Scientist: The target is short-chain-enoyl-CoA hydratase from Pseudomonadota: MNMDAEIEDLVLVDFDDRGDAGRIARVTFNNPEKRNALGVGGKQRFINVMTELRHDTSLRALVITGAGNKSFVGGSNLADMRHYNPADGHAASTKTHYACDSVRTFPVPVIARINGYCFGSGMEIAAAADMRVAADHAKFGMPETRFGIPSGMEAALLPRLIGWGKAVELVLTGDHIDAEEAQRIGFLQKLVPYSELDLAIEGWIDSLLSCGQNAIRVQKRLINDWERMAITDAAKVGIEAIASCYATDEPRTLMNAFLNRKKG

The starting binder is this nanobody, with both chains numbered sequentially: QVQLQESGGGLVQPGGSLRLSCAASGSVGKIDSMGWYRQAPGKQREQVATIFSRYGTYYADSVKGRFTISRDNAKNTVYLQMNSLKPEDTAVYYCNADDESRILPFGDSWGQGTQVTVSS

Folding the sequences together gives this model.
């Protein structure tokens, strides 16, 4: 009981209730004394939270962030990792992949609120989000090779996000980049002072709340399909997805609302 | 490693002012942030103010408008100007530097603390 309560505190869940518009979830990595580093327990808690939340049909978006103002996720727990045998390494890496995959495949948009240090598995989790905003003091990097292991799981998302050359540079050297560089290379969609992080996110939430709820969920599934399909096949899947939206009342309702505004 | 030396604490009457200093030495070229935390008896340590290198600053709500953090990069020293002091500000104030680590584990450093007492 106390051990389960302590694990539950490693990842916090809060909701922003928007009435008839639905809810925004906020998921907070909560290990600030260790730069919000994620051990096996923290990763499993995060996976469980995401698995539960994906069934909440009232959700319109999810925000992931770190506690405090110093770190988003500073990586994994090196004190444990230095004792791993190959089976331990395989199990821990599998859990990192599942944590990232729970973000990438989440049924509504996921926003990474990068409040500080974003390293290793933290950068992979952020890469798995749909959009990223960072505080201007944030730092980024894939330092795994400095510890004798590769960046192997969702580091594979980086070439599409920041270009091949920059992705290879980061994973090979383990060098850090600052938030201005992360924005310049396309990793971040927004870069703001720490105090403006929530205002920046509110702009995105306002846009998302103006969209059809079903249409956004369909769009998120199509985005995942694009990652795995040639463009011609993705277009065919898109035709079927659009047709399925016309089986709901959303297109008629939203298109009529727009056309009635114009007739004013 | 970064070593931190605090100074400037003391006893002051309500409404008074103090200026804390924290000088960093050692591997100072790797510092990402410097700041101040405080711990009152029976309470958890709380972040008071942090300066993030060439970027912005953070202040706890309880001190906004009264405390100002600043940094002299040439001396690798951070200052906390504390104005309009209240009895609630009584605490041990700790300097913290989060030094740049190329890799994990984290390399932050703490000073030994300086007592600030606000009483009539």
């Amino acid at each position: 009981m106390n051990m389960d309560a302590e694990i539950e505190d490693l990842v916090l869940v809060d909701f922003d209730d928007r009435g008839d518009a639905g809810r925004i979830a906020r998921v907070t990595f909560n290990n600030p004394e260790k730069r919000n580093a994620l051990g096996v327990g923290g990763k499993q808690r995060f996976i469980n939270v995401m698995t539960e939340l994906r069934h909440d049909t009232s959700l319109r978006a999810l925000v992931i962030t770190g506690a405090g103002n110093k770190s988003f996720v500073g990586g994994s727990n090196l004190a444990d990792m230095r004792h791993y045998n190959p089976a331990d390494g395989h199990a821990a890496s599998t859990k990192t992949h599942y944590a990232c995959d729970s973000v990438r495949t989440f049924p509504v948009p996921v926003i990474a609120r990068i409040n500080g240090y974003c390293f290793g598995s933290g950068m992979e989790i952020a890469a798995a989000a749909d959009m990223r905003v960072a505080a201007d003091h944030a730092k980024f990097g894939m330092p795994e090779t400095r510890f004798g292991i590769p960046s192997g799981m969702e580091a594979a998302l980086l070439p599409r996000l920041i270009g091949w050359g920059k992705a290879v540079e980061l994973v090979l050297t383990g060098d850090h980049i600052d938030a201005e560089e992360a924005q310049r290379i396309g990793f971040l969609q927004k870069l703001v002072p720490y105090s403006e992080l929530d205002l920046a996110i509110e702009g995105w939430i306002d846009s998302l709340l103006s969209c059809g709820q079903n249409a956004i969920r369909v769009q998120k599934r199509l985005i995942n399909d694009w990652e795995r399909m040639a463009i011609t096949d993705a277009a065919k899947v898109g035709i079927e997805a659009i047709a399925s939206c016309y089986a709901t009342d959303e297109p008629r309702t939203l298109m009529n609302a727009f056309l009635n505004r114009k007739k004013g | 490693q970064v070593q931190l030396q605090e100074s400037g604490g003391g006893l002051v009457q309500p409404g008074g002012s103090l200026r804390l200093s924290c000088a960093a030495s050692g591997s100072v070229g790797k510092i990402d942030s410097m700041g101040w935390y405080r711990q009152a008896p029976g309470k958890q340590r709380e972040q008071v103010a942090t300066i993030f290198s060439r970027y912005g600053t953070y202040y706890a709500d309880s001190v906004k408008g009264r405390f100002t953090i600043s940094r002299d990069n040439a001396k690798n020293t951070v200052y906390l100007q504390m104005n309009s002091l209240k009895p609630e500000d009584t605490a041990v104030y700790y300097c913290n530097a989060d030094d740049e680590s190329r890799i994990l584990p984290f390399g932050d450093s703490w000073g030994q603390g300086t007592q600030v007492t606000v009483s009539s």

Colleague: Every structure and every effect on binding here is a computational prediction, not a measurement.

Scientist: The first swap is D98→Y in the binder's CDR3, where the aspartate forms a salt bridge with target R35 and rests against Y117. How does it stack up against the start?

Colleague: Far behind in predicted binding, so D98 stays. No reliable bound arrangement emerges, perhaps because a bulky neutral ring cannot replace the charge pair.

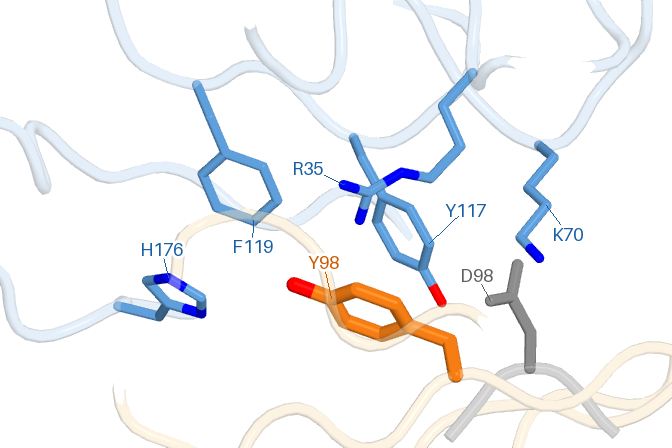
D98→Y, with the old side chain gray, the new one orange, and target R35, K70, Y117, F119 and H176 blue. Each close-up shows one of several predicted models, with close polar atoms joined by dashes; a bond that most other predictions lack is treated as absent in the text.

Scientist: D108 in CDR3 only grazes target R35. Is D108→N likely to be harmful?

Colleague: No, likely neutral, and it isn't kept. The amide hydrogen-bonds to R35, which may simply offset the lost charge attraction.

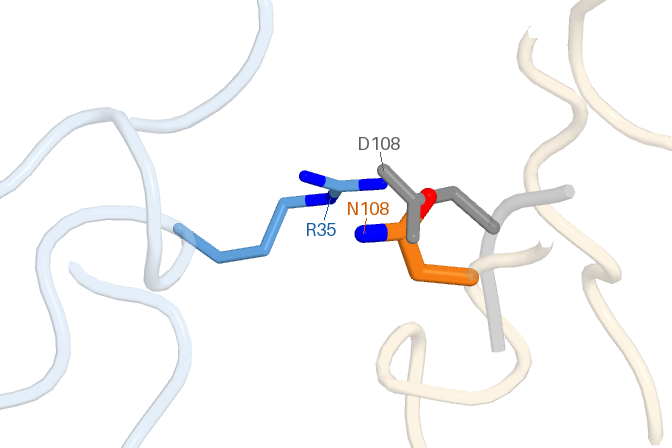
D108→N beside target R35.

Scientist: R54 in CDR2 forms salt bridges with target D178 and E180. Should I worry about R54→Q?

Colleague: No, it should enhance binding, and this becomes the running best. Glutamine makes no lasting target contact, so the contacts don't explain the gain.

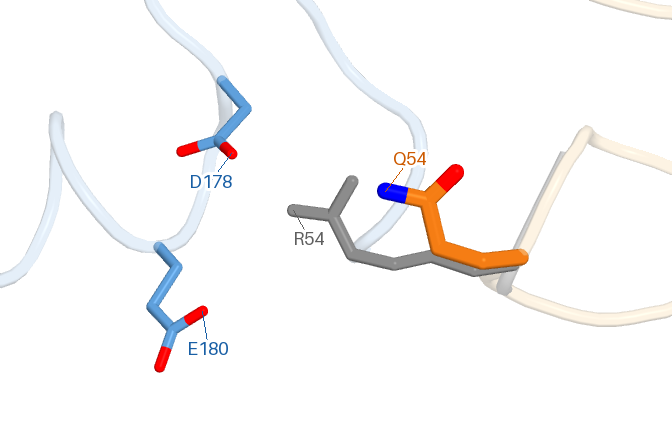
R54→Q near target D178 and E180.

Scientist: G107 in CDR3 has no stable partner on the target. How does G107→A compare with the running best?

Colleague: Roughly level in the predictions, so glycine stays. The added methyl just brushes target R35, and binder E100 loses its salt bridge to target K139.

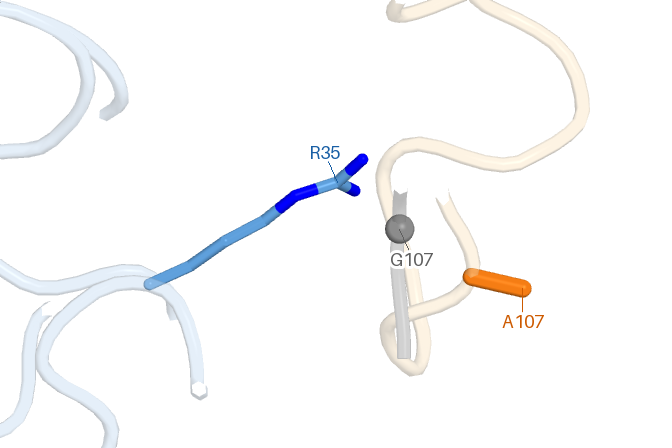
G107→A beside target R35.

Scientist: D32 in CDR1 lies against target Y117, hydrogen-bonds to it and pairs with K139. Is D32→E likely to hurt?

Colleague: Yes, the predicted harm is large, and it is dropped. The mutant has no convincing placement. Since the charge is unchanged, the extra length is the probable problem.

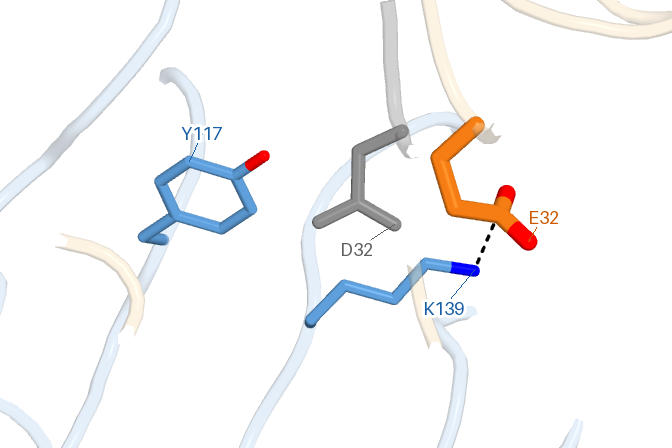
D32→E with target Y117 and K139.

Scientist: I'm worried about D32→L, at those same contacts. Should I be?

Colleague: Yes, binding is predicted to worsen, though less severely, so D32 remains. Leucine still touches target Y117 and K139, but cannot supply the hydrogen bond or salt bridge. New hydrogen bonds elsewhere apparently don't compensate.

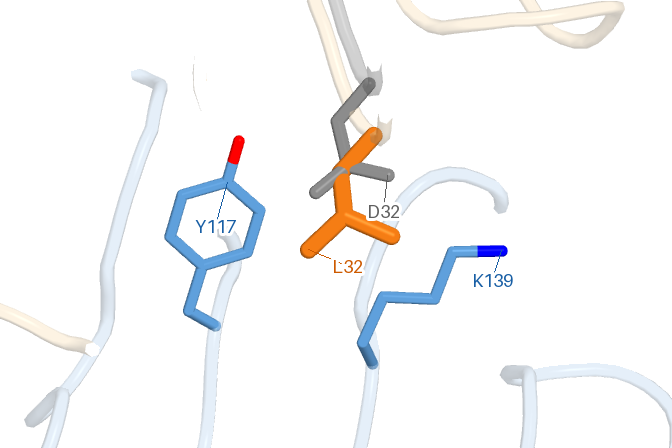
D32→L with target Y117 and K139.

Scientist: Now E100→W, R102→G and D108→E together in CDR3. E100 pairs with target K139 and hydrogen-bonds to H176. R102 pairs with target D175 but sits near the like-charged R146, while binder D108 has no lasting contact. How does this mutant stack up?

Colleague: It is predicted to come out ahead, and all three carry forward. Tryptophan lies against target F119, K139 and H176, keeping the hydrogen bond. Glycine makes no stable contact, and E108 skims target R35. Broader packing and less repulsion may both help, but no swap can be credited alone.

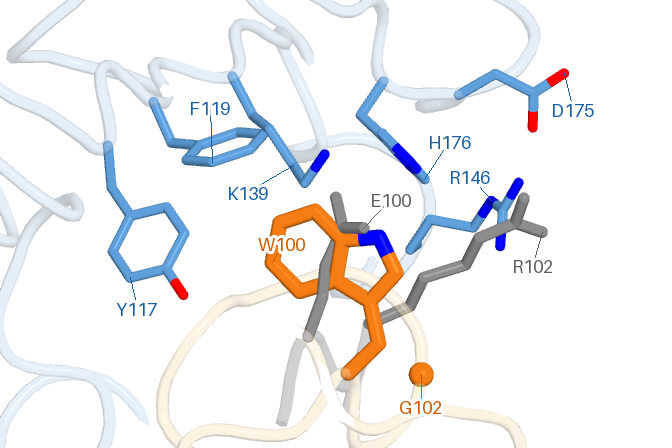
E100→W and R102→G among target F119, K139, R146, D175 and H176.

Scientist: Y55 in CDR2 leans on target D136 and H137. Is Y55→S likely to be harmful?

Colleague: No, likely beneficial, and it joins the running best. Serine gives up those contacts, while binder Y58 reaches target Y194 and binder F106 reaches target Y117. Removing the ring may let the nanobody settle differently.

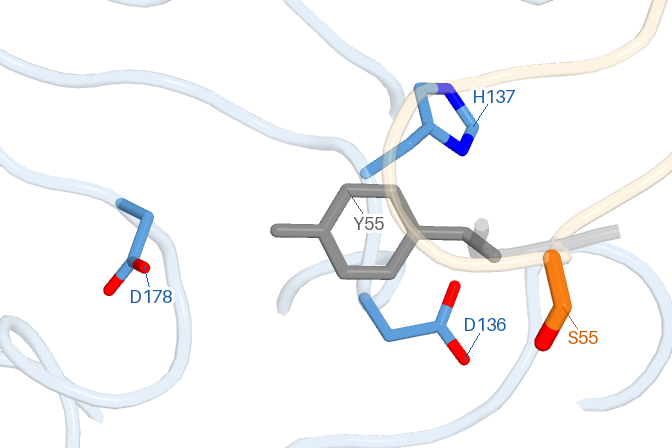
Y55→S near target D136, H137 and D178.

Scientist: In CDR3, W100 touches target F119 and H176, F106 touches target R35, G74 and Y117, and G107 grazes that arginine. Should combining W100→F, F106→Y and G107→E worry me?

Colleague: Yes, modelled binding weakens, so none is kept. Both new rings retain those partners, and the glutamate finds none. The contacts don't reveal which swap is responsible.

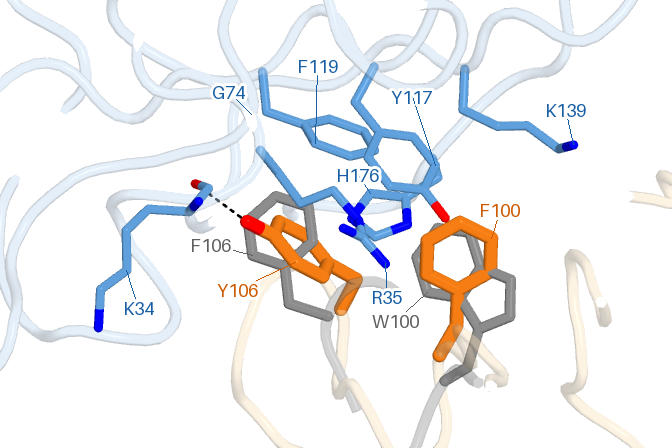
W100→F and F106→Y among target R35, G74, Y117, F119, K139 and H176.

Scientist: Back in CDR2, Q54 has no steady partner. Where does Q54→K stand against the running best?

Colleague: Behind it, by prediction, so glutamine stays. Lysine forms a salt bridge with target E180, yet loses to glutamine just as arginine does. Possibly the pairing doesn't repay the cost of stripping water from the charges.

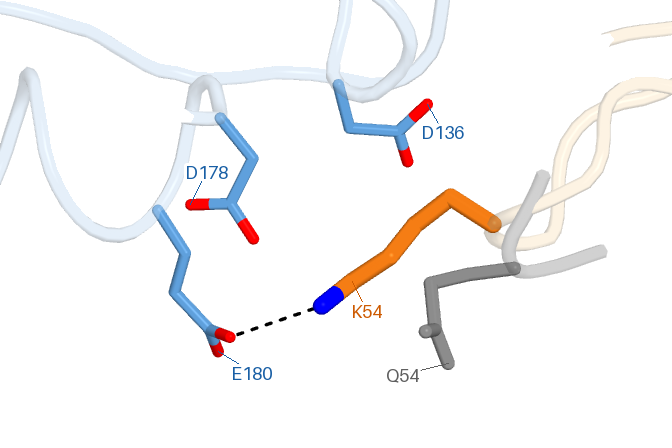
Q54→K near target D136, D178 and E180.

Scientist: F52 in CDR2 rests against target H137. Is F52→Q likely to damage binding?

Colleague: Yes, the expected damage is severe, and it is discarded. No dependable complex emerges, suggesting that this spot needs a broad ring surface that a flexible amide lacks.

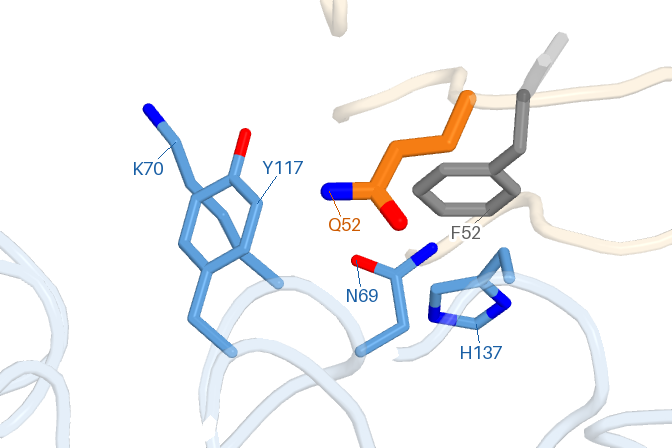
F52→Q with target N69, K70, Y117 and H137.

Scientist: Then take F52→W with S53→D, changing that ring and the neighboring serine, which hydrogen-bonds to target K139. Should I be concerned?

Colleague: No, binding should improve, and both carry forward. Tryptophan spans target N69 and H137, while aspartate holds no contact. The larger ring is a plausible cause, but the swaps aren't separated.

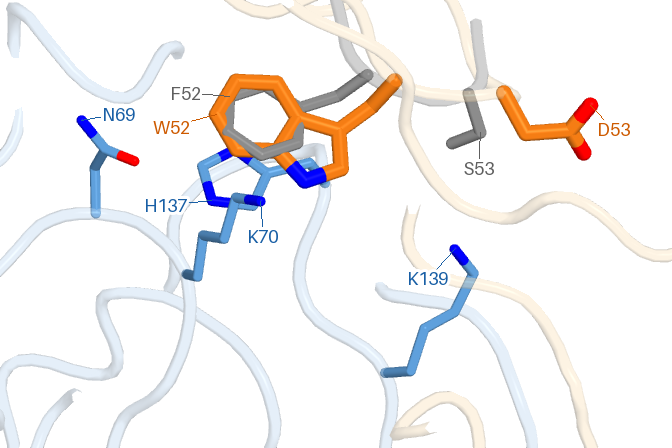
F52→W and S53→D with target N69, K70, H137 and K139.

Scientist: Y58 in CDR2 lies against target N69 and Y194. How does Y58→T measure up?

Colleague: Far behind in computed binding, so tyrosine stays. Threonine keeps both partners and even hydrogen-bonds to N69. However, binder W52 shifts its contacts, and binder D32 and P105 lose their packing against target Y117, so the tyrosine may help seat the wider interface.

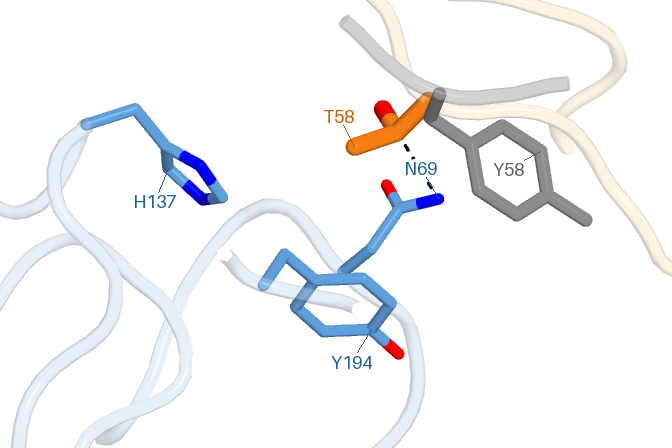
Y58→T near target N69, H137 and Y194.

Scientist: Binder Q54 now brushes target K139 and D178, and binder F106 still meets target R35, G74 and Y117. Is Q54→K with F106→L likely to be harmful?

Colleague: No, likely neutral, leaving the running best unchanged. Lysine pairs with target D178, and leucine loses the ring's contacts. Binder D98 and W100 gain packing against target Y117, which may compensate.

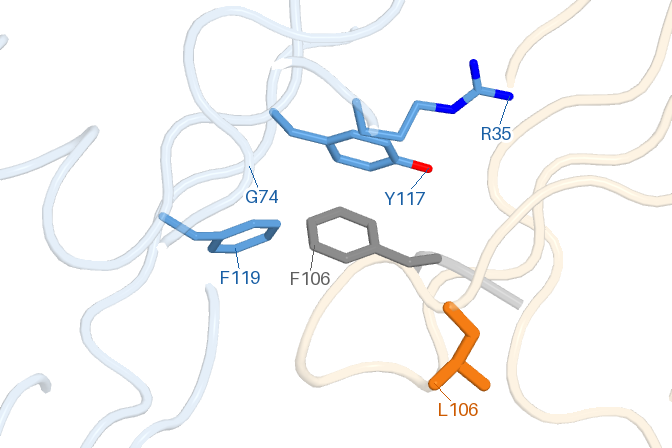
F106→L with target R35, G74, Y117 and F119.

Scientist: In CDR3, I103 contacts target R146 and F147, and L104 contacts target F119 and F147. Should I worry about I103→G with L104→T?

Colleague: Yes, predicted binding falls, and neither is kept. Glycine only grazes target R146, and threonine skims target P143 and F147. This largely nonpolar patch probably needs bigger hydrophobic side chains to cover it.

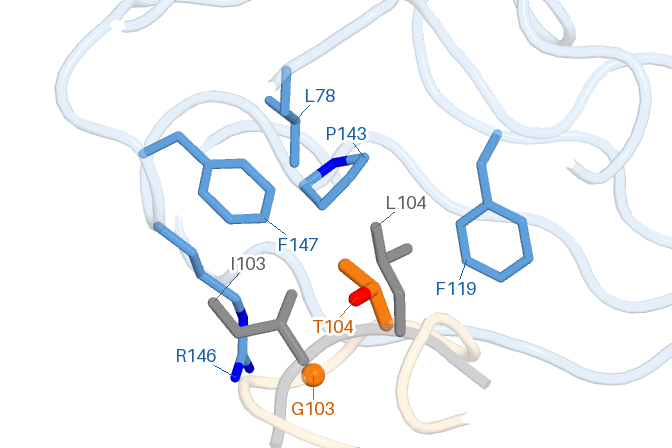
I103→G and L104→T among target L78, F119, P143, R146 and F147.

Scientist: D32→F with F106→L replaces the aspartate holding target Y117 and K139, and the ring against target R35, G74 and Y117. How does that compare?

Colleague: It is predicted to trail the running best and is dropped. F32 touches target Y117, F119, K139 and H176, while L106 keeps target R35 and Y117. Losing aspartate's polar bonds is the likelier cause, given D32→L, though this pair can't establish that.

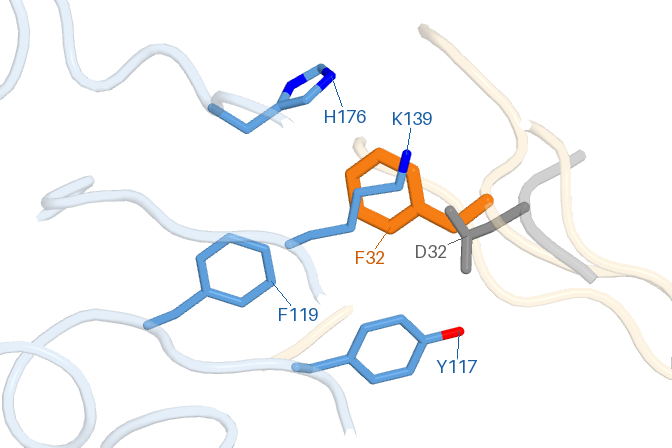
D32→F with target Y117, F119, K139 and H176.

Scientist: Which design is best overall?

Colleague: The one carrying F52→W, S53→D, R54→Q, Y55→S, E100→W, R102→G and D108→E. It has a confidently modelled interface and is predicted to bind far better than the start: QVQLQESGGGLVQPGGSLRLSCAASGSVGKIDSMGWYRQAPGKQREQVATIWDQSGTYYADSVKGRFTISRDNAKNTVYLQMNSLKPEDTAVYYCNADDWSGILPFGESWGQGTQVTVSS

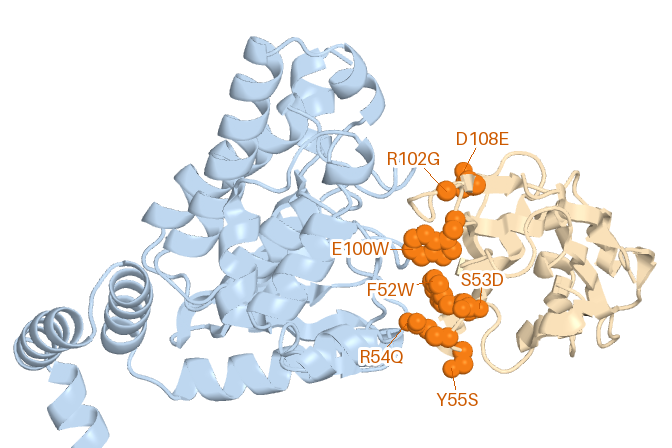
The final complex, with the target pale blue, the binder pale orange and side chains that differ from the start as orange spheres.

Scientist: So what does this target want from a binder?

Colleague: The predictions favor aspartate at binder position 32, facing target Y117 and K139, and at 98, facing target R35, K70 and Y117. They favor aromatics at 52 and 58 around target N69, and hydrophobic bulk across 103 and 104 against target F147. Tryptophan at 100, covering target F119, K139 and H176, is favored in combination with binder G102 and E108. Neutral glutamine suits 54, and small serine suits 55.

They argue against lengthening D32 or making it hydrophobic, putting tyrosine at 98, or removing the rings at 52 and 58. Nor do they reward a positive charge at 54, even when it forms a salt bridge.